Q: What chemical problem does this site on phosphoglycerate mutase from Candidatus Woesebacteria pose?

A: It mixes exposed leucines and aromatic rings with charged side chains and loop backbone, so a binder must cover greasy surface without stranding polar groups. All structures and binding effects here are computed, not measured.

Q: The target sequence is: MIFYLFRHGDTYCSKYGYPYGKQIESAEIIHDGVSQAKEIAAKLDKEEVGVIYSSPIKRCVQTVEIIKKEVPAIEVVFSQRLEEEKVSRGLENLKDLTQRIKAFLDEIKTVESEKVGVCSHGWPLAVIIAILKKRNILKFDLSNYPKCGELVLIDTE

The starting design, a helical minibinder of 92 residues, is: DIEEEVLSLMKKLFSFVKKEYKKAKDSGRPEEMRKVREKLMRMFQKALNLINEYIENNGDVDEDEFIDSVLDLLEKRFGNHWDDVLAVVFAS

Modelled complex:
Amino acid sequence: MIFYLFRHGDTYCSKYGYPYGKQIESAEIIHDGVSQAKEIAAKLDKEEVGVIYSSPIKRCVQTVEIIKKEVPAIEVVFSQRLEEEKVSRGLENLKDLTQRIKAFLDEIKTVESEKVGVCSHGWPLAVIIAILKKRNILKFDLSNYPKCGELVLIDTE
Amino acid sequence: DIEEEVLSLMKKLFSFVKKEYKKAKDSGRPEEMRKVREKLMRMFQKALNLINEYIENNGDVDEDEFIDSVLDLLEKRFGNHWDDVLAVVFAS
């Protein structure tokens, strides 16, 4: 299975490093984020990716809706397991985050698709990348943290 | 003494968040915020590198239990200020 991993398009917070605070669920992508989503759509179309699993958080929803508009044939499936980390809010620990990401990966490994898109957030994607590359997530350096607009391809075969 | 080294790095990180990050946030200058966040992320990465080196050099350490104990220590030592650091580091 080949994974096509990407974050939501940029929000004001992701572009400039502001915490979301109370806007964690309602923050919207900005104009740069729209352009990033369209660029990712073109790449996924060229790669013939037929399905995207996405976080249901608004900034991810907006991103995949733009992609769906550009490439109507792509199926979008929402998964709560792909939601933003809740560690910073004391609603889960790092083990809980890792476990829900492992559960997501175990679930989608049983699907017949050879190519899967995954739209999520910075730390959930960092955990996915660490698991798929068989790396400890604590060895994650800043250059490996996914940027908005970046498409990370991991072939697990 | 790995715990003292991690605590020392975290004290620097909290001081940076309390002063420089807050100052940049209150300035209303987005490009200044971006630069300060990049520095904060590098400071956090240094602490992670130290934890990773400890785990690698101590092959009998349960990684998840060690990480949980470090996070519990940081929460007990720094309380709500730790939440502010996590919000900046983990959000986005």
């Amino acid at each position: 299975m080949i994974f096509y991993l990407f974050r939501h398009g940029d929000t004001y917070c992701s572009k400039y490093g502001y915490p979301y605070g109370k806007q964690i669920e309602s923050a919207e992508i900005i104009h740069d984020g729209v352009s990033q989503a369209k660029e990712i759509a073109a790449k996924l179309d060229k790669e013939e990716v037929g399905v995207i699993y996405s976080s249901p958080i608004k900034r991810c929803v907006q991103t995949v809706e733009i992609i769906k508009k550009e490439v109507p044939a792509i199926e979008v499936v929402f998964s709560q397991r792909l939601e933003e980390e809740k560690v910073s809010r004391g609603l889960e620990n790092l083990k809980d985050l890792t476990q829900r990401i492992k559960a997501f990966l175990d679930e989608i490994k049983t699907v017949e698709s050879e190519k899967v898109g995954v739209c999520s957030h910075g730390w959930p994607l960092a955990v996915i990348i660490a698991i798929l590359k068989k790396r400890n997530i604590l060895k994650f350096d800043l250059s490996n943290y996914p940027k908005c607009g970046e498409l990370v391809l991991i072939d697990t075969e | 003494d790995i715990e003292e080294e991690v605590l020392s790095l975290m004290k620097k990180l909290f001081s940076f968040v309390k002063k420089e990050y807050k100052k940049a946030k209150d300035s209303g200058r987005p490009e200044e915020m971006r630069k300060v966040r990049e520095k904060l992320m590098r400071m956090f990465q240094k602490a992670l590198n130290l934890i990773n080196e400890y785990i690698e050099n101590n092959g009998d350490v349960d990684e998840d239990e060690f990480i949980d104990s470090v996070l519990d220590l940081l929460e007990k030592r720094f309380g709500n200020h730790w939440d502010d650091v996590l919000a900046v580091v983990f959000a986005s």

Every swap is in the binder. Would arginine 42 to lysine with alanine 91 to aspartate likely compromise its hold? Arg42 has no steady partner, and Ala91 grazes target Tyr20 and Tyr145.

A: Yes, the predicted hold weakens. Lys42 reaches target Leu142 and Asp91 meets target Tyr20, but placing a carboxylate there may cost more than these contacts return.

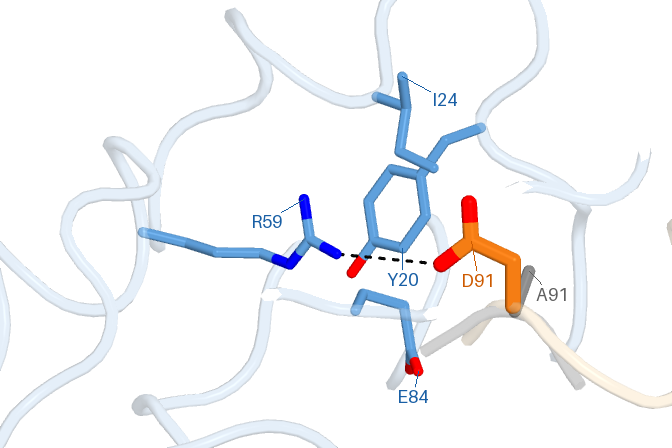
Alanine 91 to aspartate near target Tyr20, Arg59 and Glu84, with the old side chain gray, the new one orange and the target's residues blue. Only one of the repeated predictions is pictured each time, with dashes for its possible hydrogen bonds; the text goes by what most predictions agree on, which may be fewer bonds.

Q: Categorise lysine 25 to leucine with methionine 33 to isoleucine: is it predicted to be affinity-enhancing, reducing or neutral? Both old residues rest on target Tyr18.

A: Affinity-reducing, by prediction. Both keep Tyr18, with Leu25 adding target Pro19 and Ile33 target Gly17. However, binder Arg34 loses its backbone hydrogen bond and packing with target Tyr16, which may outweigh those gains.

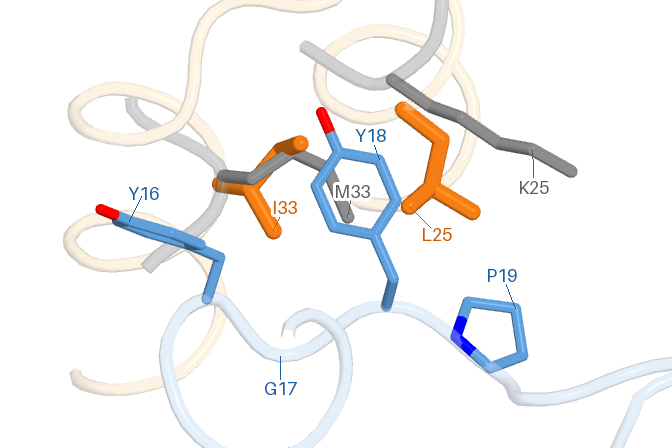
Methionine 33 to isoleucine and lysine 25 to leucine beside target Tyr16, Gly17, Tyr18 and Pro19.

Q: Is weaker binding predicted for proline 30 to histidine, methionine 33 to isoleucine and alanine 91 to aspartate? Pro30 touches target Tyr16, Met33 touches Tyr18, and Ala91 brushes Tyr20 and Tyr145.

A: Yes, far weaker binding is predicted. The mutant finds no reliable placement, so contacts cannot explain it. Two of these swaps appeared in the earlier losses, and their costs may add up.

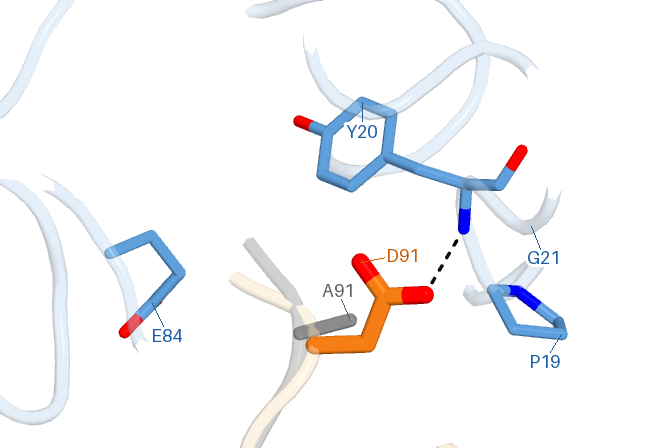
Alanine 91 to aspartate with target Pro19, Tyr20, Gly21 and Glu84.

Q: Would arginine 37 to lysine, asparagine 52 to glutamine and serine 92 to histidine compromise the hold? Arg37 lies against target Gly17. Asn52 touches target Leu138 and Lys139, hydrogen-bonding to the former's backbone, while Ser92's backbone bonds to target Arg7 and His8.

A: Yes, severely in the prediction, with no dependable docking. A histidine ring may crowd the binder's tail, though no swap is isolated.

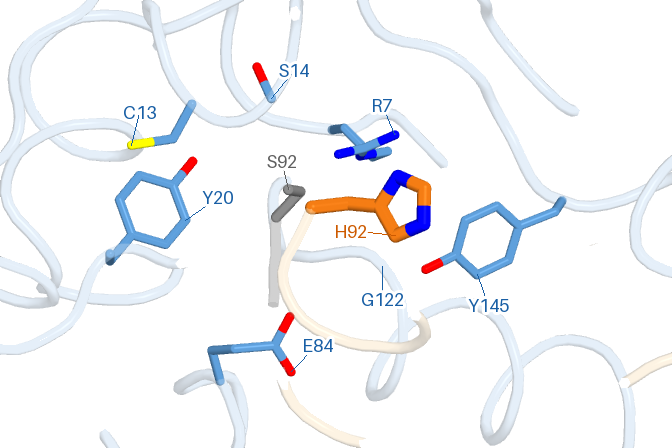
Serine 92 to histidine among target Arg7, Tyr20, Glu84, Gly122 and Tyr145.

Q: How would you categorise lysine 25 to glutamine with leucine 48 to methionine? The old residues contact target Tyr18 and Leu138, respectively.

A: Affinity-neutral, as computed, so the start remains the running best. Gln25 keeps Tyr18, and Met48 trades Leu138 for target Phe140, plausibly an even exchange of hydrophobic partners.

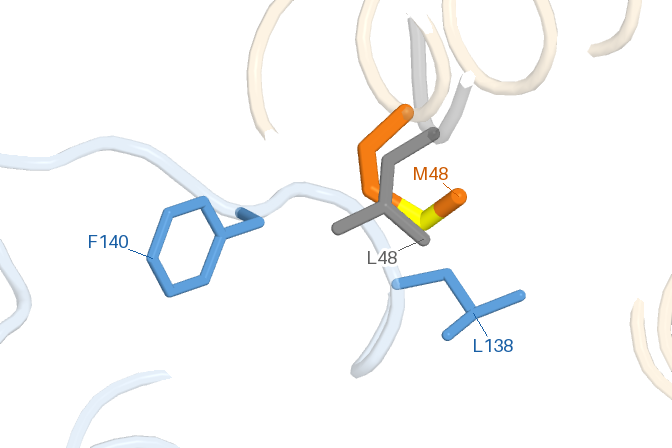
Leucine 48 to methionine beside target Leu138 and Phe140.

Q: Is tyrosine 21 to phenylalanine with methionine 41 to tyrosine expected to bind less well than the running best? Tyr21 touches target Pro19 and hydrogen-bonds to the backbone of target Gly17. Met41 touches target Leu142.

A: Yes, much weaker binding is expected, and the placement is uncertain. Phenylalanine lacks the bonding hydroxyl, and a rigid ring may not fit where methionine bends. Either could be responsible.

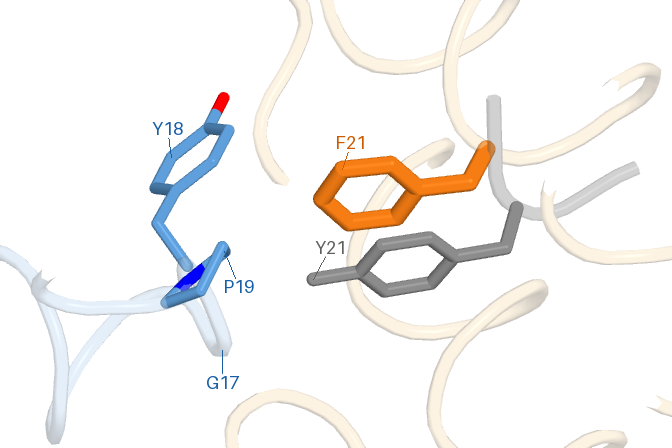
Tyrosine 21 to phenylalanine near target Gly17, Tyr18 and Pro19.

Q: Would asparagine 52 to tryptophan, glutamate 63 to serine and alanine 87 to lysine loosen the hold? Asn52 engages target Leu138 and Lys139, Glu63 hydrogen-bonds to target Asn136, and Ala87 skims target Pro19 and Ser88.

A: Yes, the modelled hold suffers greatly, leaving no trustworthy arrangement. Serine may be too short to reach Asn136, while the other replacements may be too bulky.

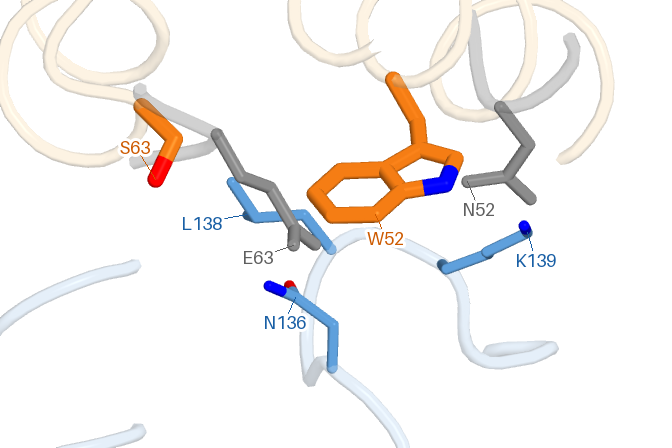
Asparagine 52 to tryptophan and glutamate 63 to serine by target Asn136, Leu138 and Lys139.

Q: Which category fits proline 30 to tyrosine with arginine 34 to tyrosine? Both old residues lean on target Tyr16, and Arg34 shares a backbone hydrogen bond with it.

A: Strongly affinity-reducing, by prediction, without a credible docked structure. The added rings may crowd Tyr16 and keep the backbones apart.

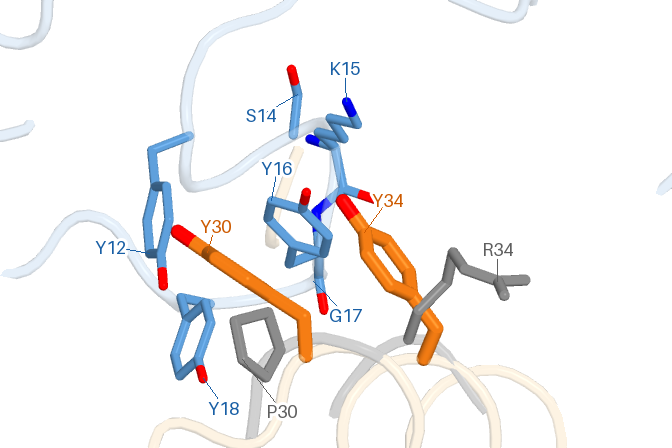
Proline 30 to tyrosine and arginine 34 to tyrosine, laid onto the earlier design's pose, near target Lys15, Tyr16 and Tyr18.

Q: Is weaker binding expected from asparagine 49 to histidine, phenylalanine 66 to leucine and leucine 71 to valine? Only Leu71 has a steady partner, target Leu94.

A: No, better binding is predicted, and this mutant becomes the running best. His49 meets target Lys139 and hydrogen-bonds to the backbone of target Phe140. Val71 touches target Leu91 and Glu92, while Leu66 has no steady partner.

The binder also shifts. Its Met41 gains target Trp123 and Tyr145, and its Phe44 gains target Leu94, while its Tyr21 and Asn52 lose their hydrogen bonds to target backbone. Better hydrophobic seating may explain the gain, but the swaps share the credit.

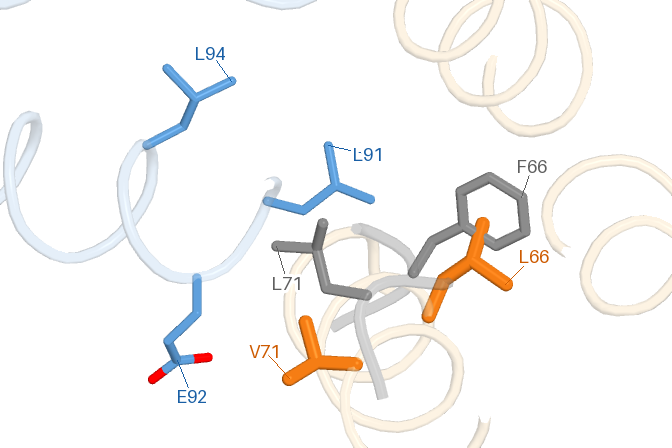
Leucine 71 to valine and phenylalanine 66 to leucine, with target Leu91, Glu92 and Leu94.

Q: Would arginine 34 to tryptophan with phenylalanine 44 to serine compromise that hold? Arg34 still bonds to target Tyr16, and Phe44 covers target Leu91, Leu94 and Trp123.

A: Yes, heavily in the prediction, and no convincing fit emerges. Serine probably leaves the greasy patch uncovered, and tryptophan may crowd Tyr16.

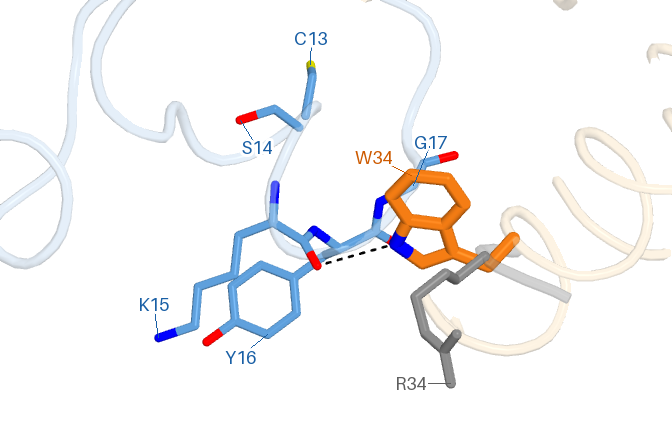
Arginine 34 to tryptophan beside target Lys15, Tyr16 and Gly17.

Q: Categorise glutamate 63 to glutamine with valine 89 to isoleucine. Glu63 now touches target Leu138, and Val89's backbone bonds to target Trp123.

A: Affinity-enhancing, as computed, and both swaps carry forward. The old contacts persist, Gln63 hydrogen-bonds to target Asn136, and binder Ser92 gains target Glu84 and Gly122. A neutral amide may sit more comfortably beside a leucine, while isoleucine may settle the tail.

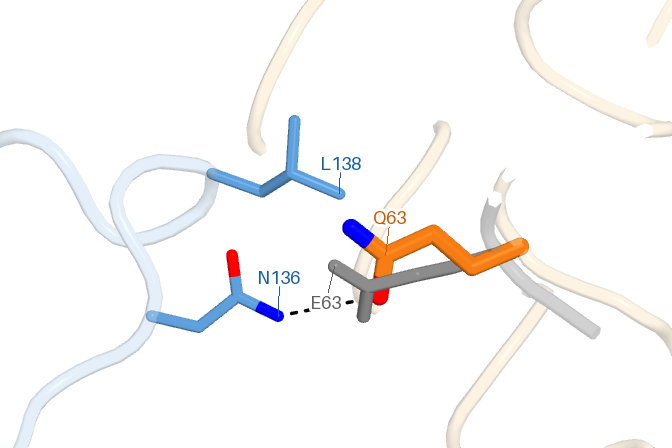
Glutamate 63 to glutamine next to target Asn136 and Leu138.

Q: Is asparagine 52 to tyrosine with leucine 86 to methionine predicted to bind less well than the running best? Asn52 contacts target Leu138 and Lys139, and Leu86 lies along target Ser88, Arg89 and Gly90.

A: No, better binding is expected, making this the new running best. Tyr52 keeps both partners and adds target Asn136, while Met86 keeps the same neighbours. The ring's wider coverage or methionine's flexibility may offset a lost salt bridge between binder Glu56 and target Lys139.

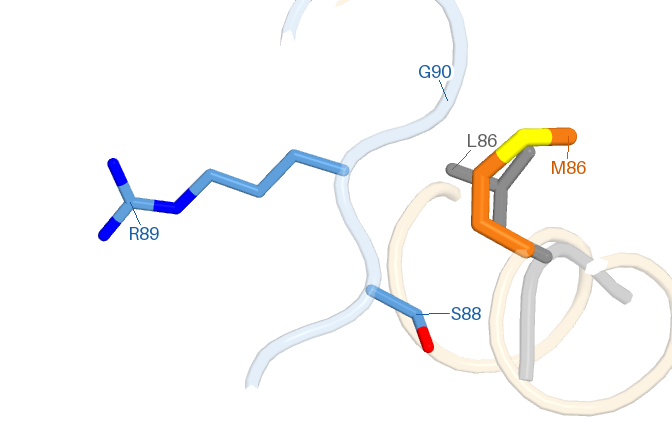
Leucine 86 to methionine along target Ser88, Arg89 and Gly90.

Q: Would phenylalanine 44 to isoleucine with isoleucine 51 to leucine weaken the hold? Phe44 spans target Leu94 and Trp123, and Ile51 touches target Leu91.

A: Yes, the predicted hold slackens. Leu51 keeps Leu91, but Ile44 reaches only Trp123, and binder Met86 loses target Arg89. Isoleucine seems too short to bridge the patch.

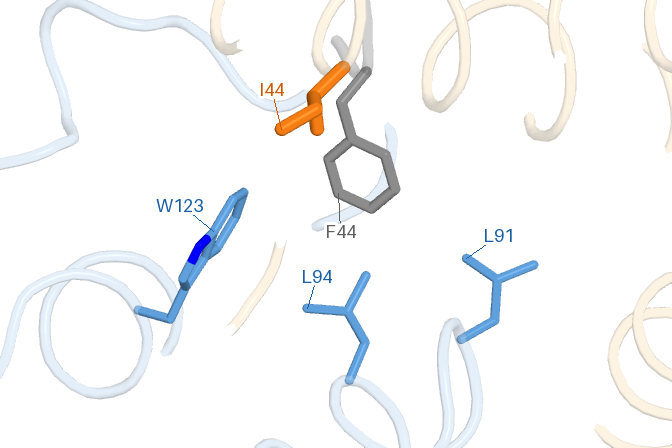
Phenylalanine 44 to isoleucine facing target Leu91, Leu94 and Trp123.

Q: Which category fits proline 30 to histidine with arginine 37 to lysine? Pro30 rests on target Tyr16, while Arg37 touches target Gly17 and now hydrogen-bonds to target Tyr145.

A: Affinity-neutral, by prediction, so neither is kept. His30 adds target Tyr12 and a hydrogen bond to target Tyr18, while Lys37 loses the Tyr145 bond. The effects may cancel. Both swaps appeared earlier in much poorer mutants, so their companions or the earlier design may have mattered there.

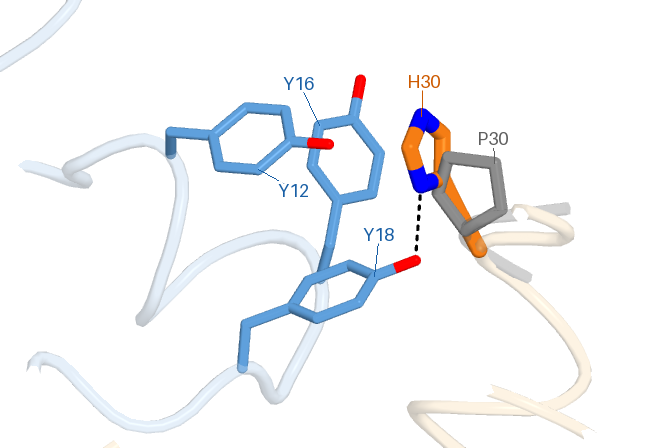
Proline 30 to histidine among target Tyr12, Tyr16 and Tyr18.

Q: Is weaker binding expected from phenylalanine 44 to isoleucine with glutamine 45 to glutamate? Phe44 covers target Leu94 and Trp123. Gln45 touches target Phe140 and bonds to the backbone of target Leu142.

A: Yes, weaker binding is predicted. Ile44 again misses Leu94. Glu45 keeps the backbone bond but puts negative charge near target Asp141, which probably repels it.

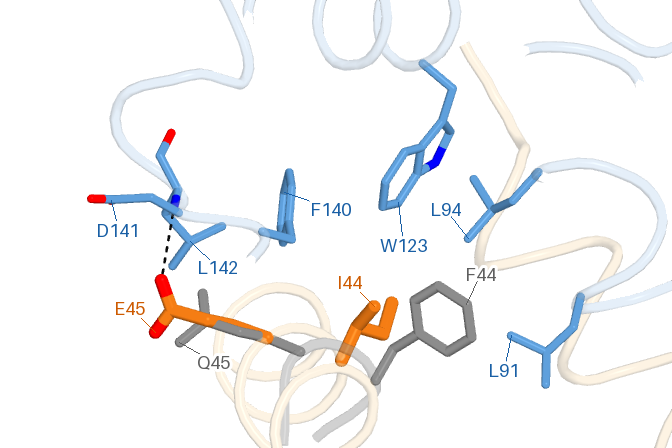
Glutamine 45 to glutamate and phenylalanine 44 to isoleucine, with target Leu94, Trp123, Phe140, Asp141 and Leu142.

Q: Would methionine 41 to glutamate, aspartate 64 to glutamate and isoleucine 67 to glutamine compromise the hold? Met41 nestles among target Trp123, Phe140, Leu142 and Tyr145. Asp64 touches target Lys95, and Ile67 touches target Leu91.

A: Yes, the modelled loss is large. All the replacements make only glancing contact, and binder Phe44 loses target Leu94. Polar groups at 41 and 67 probably shed water without finding compensating partners.

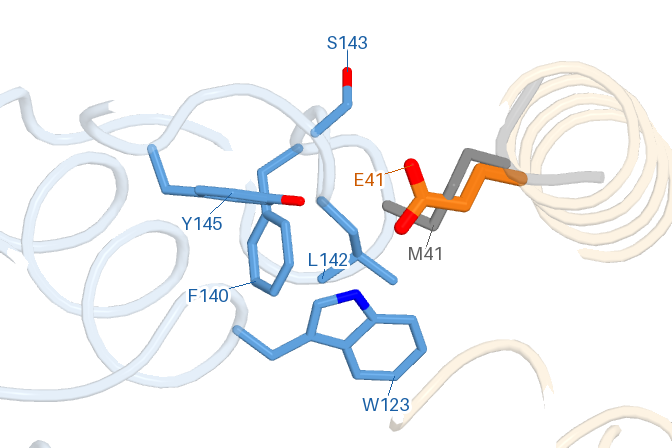
Methionine 41 to glutamate amid target Trp123, Phe140, Leu142 and Tyr145.

Q: Categorise methionine 41 to leucine with phenylalanine 90 to leucine. Met41 fills that same hollow, and Phe90 contacts target Gly90, Asn93, Leu94 and Trp123.

A: Strongly affinity-reducing, as computed. Leu41 loses target Phe140 and Tyr145, and Leu90 keeps only Trp123 of its old partners while meeting target Glu85. Binder Arg34's backbone bond also goes. Hydrophobicity alone seems insufficient without the right reach and shape.

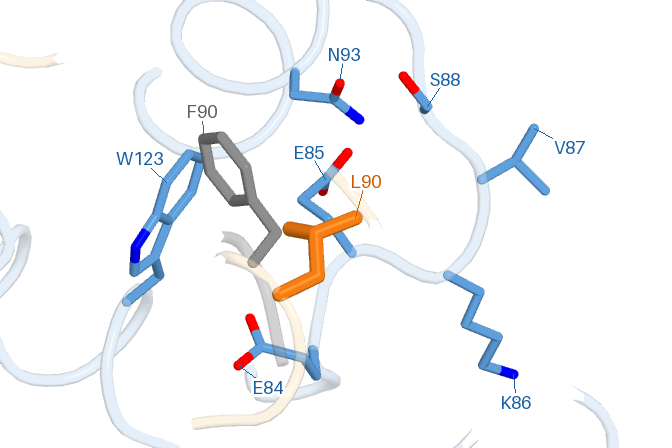
Phenylalanine 90 to leucine near target Glu85, Ser88, Asn93 and Trp123.

Q: Is leucine 48 to alanine with phenylalanine 90 to methionine predicted to bind less well than the running best? Leu48 joins target Leu94, Leu138 and Phe140, while Phe90 sits against target Gly90, Asn93, Leu94 and Trp123.

A: Yes, far weaker binding is expected, with no settled placement. Alanine probably leaves a cavity, and methionine lacks the ring's broad face.

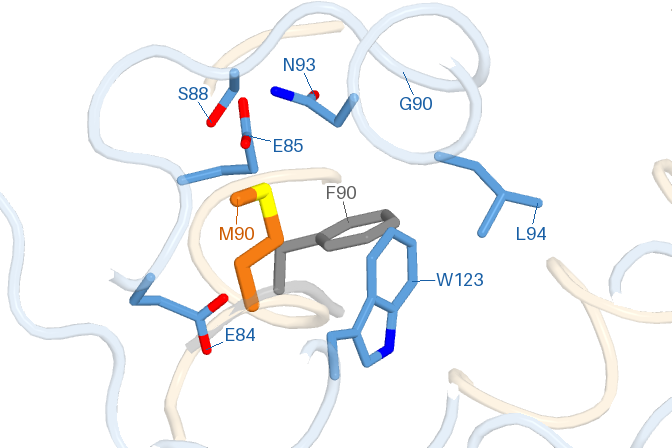
Phenylalanine 90 to methionine by target Gly90, Asn93, Leu94 and Trp123.

Q: Which design is best overall?

A: The mutant that introduced Tyr52 and Met86, which also carries His49, Gln63, Leu66, Val71 and Ile89. It is predicted to bind far better than the start, with a confidently modelled interface.

Its sequence is: DIEEEVLSLMKKLFSFVKKEYKKAKDSGRPEEMRKVREKLMRMFQKALHLIYEYIENNGDVDQDELIDSVVDLLEKRFGNHWDDVMAVIFAS

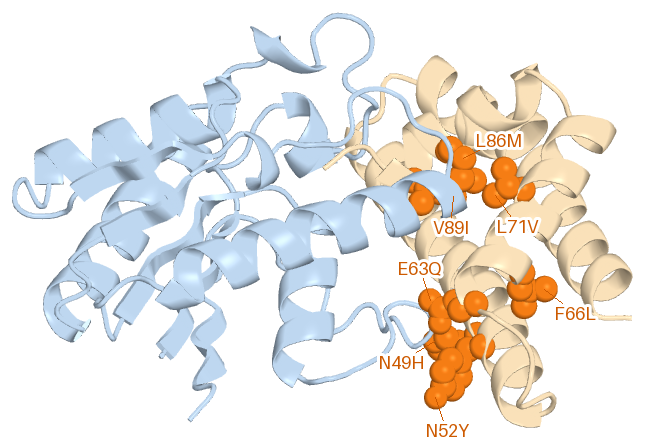
The final complex, with the target pale blue, the binder pale orange and side chains that differ from the start as orange spheres.

Q: What does this target want from a binder?

A: The predictions favor a close-fitting hydrophobic centre over target Leu91, Leu94, Trp123, Leu138 and Phe140. On the binder, that means flexible methionine at 41, phenylalanine at 44 and 90, a leucine-sized chain at 48, and aliphatic residues at 51, 67 and 71.

Around it, they favor binder His49 and Gln45 bonding to target backbone, Gln63 and Tyr52 beside target Asn136 and Leu138, and Met86 along the neighbouring target loop. At the edges, binder Arg34 holds target Tyr16 backbone to backbone, and Ile89 and Ser92 anchor the tail.

They disfavor shrinking the central side chains or making them polar, aromatic rings at binder position 34, and acids at 41, 45 or 91. Because the swaps always came in groups, each single-position preference remains an inference.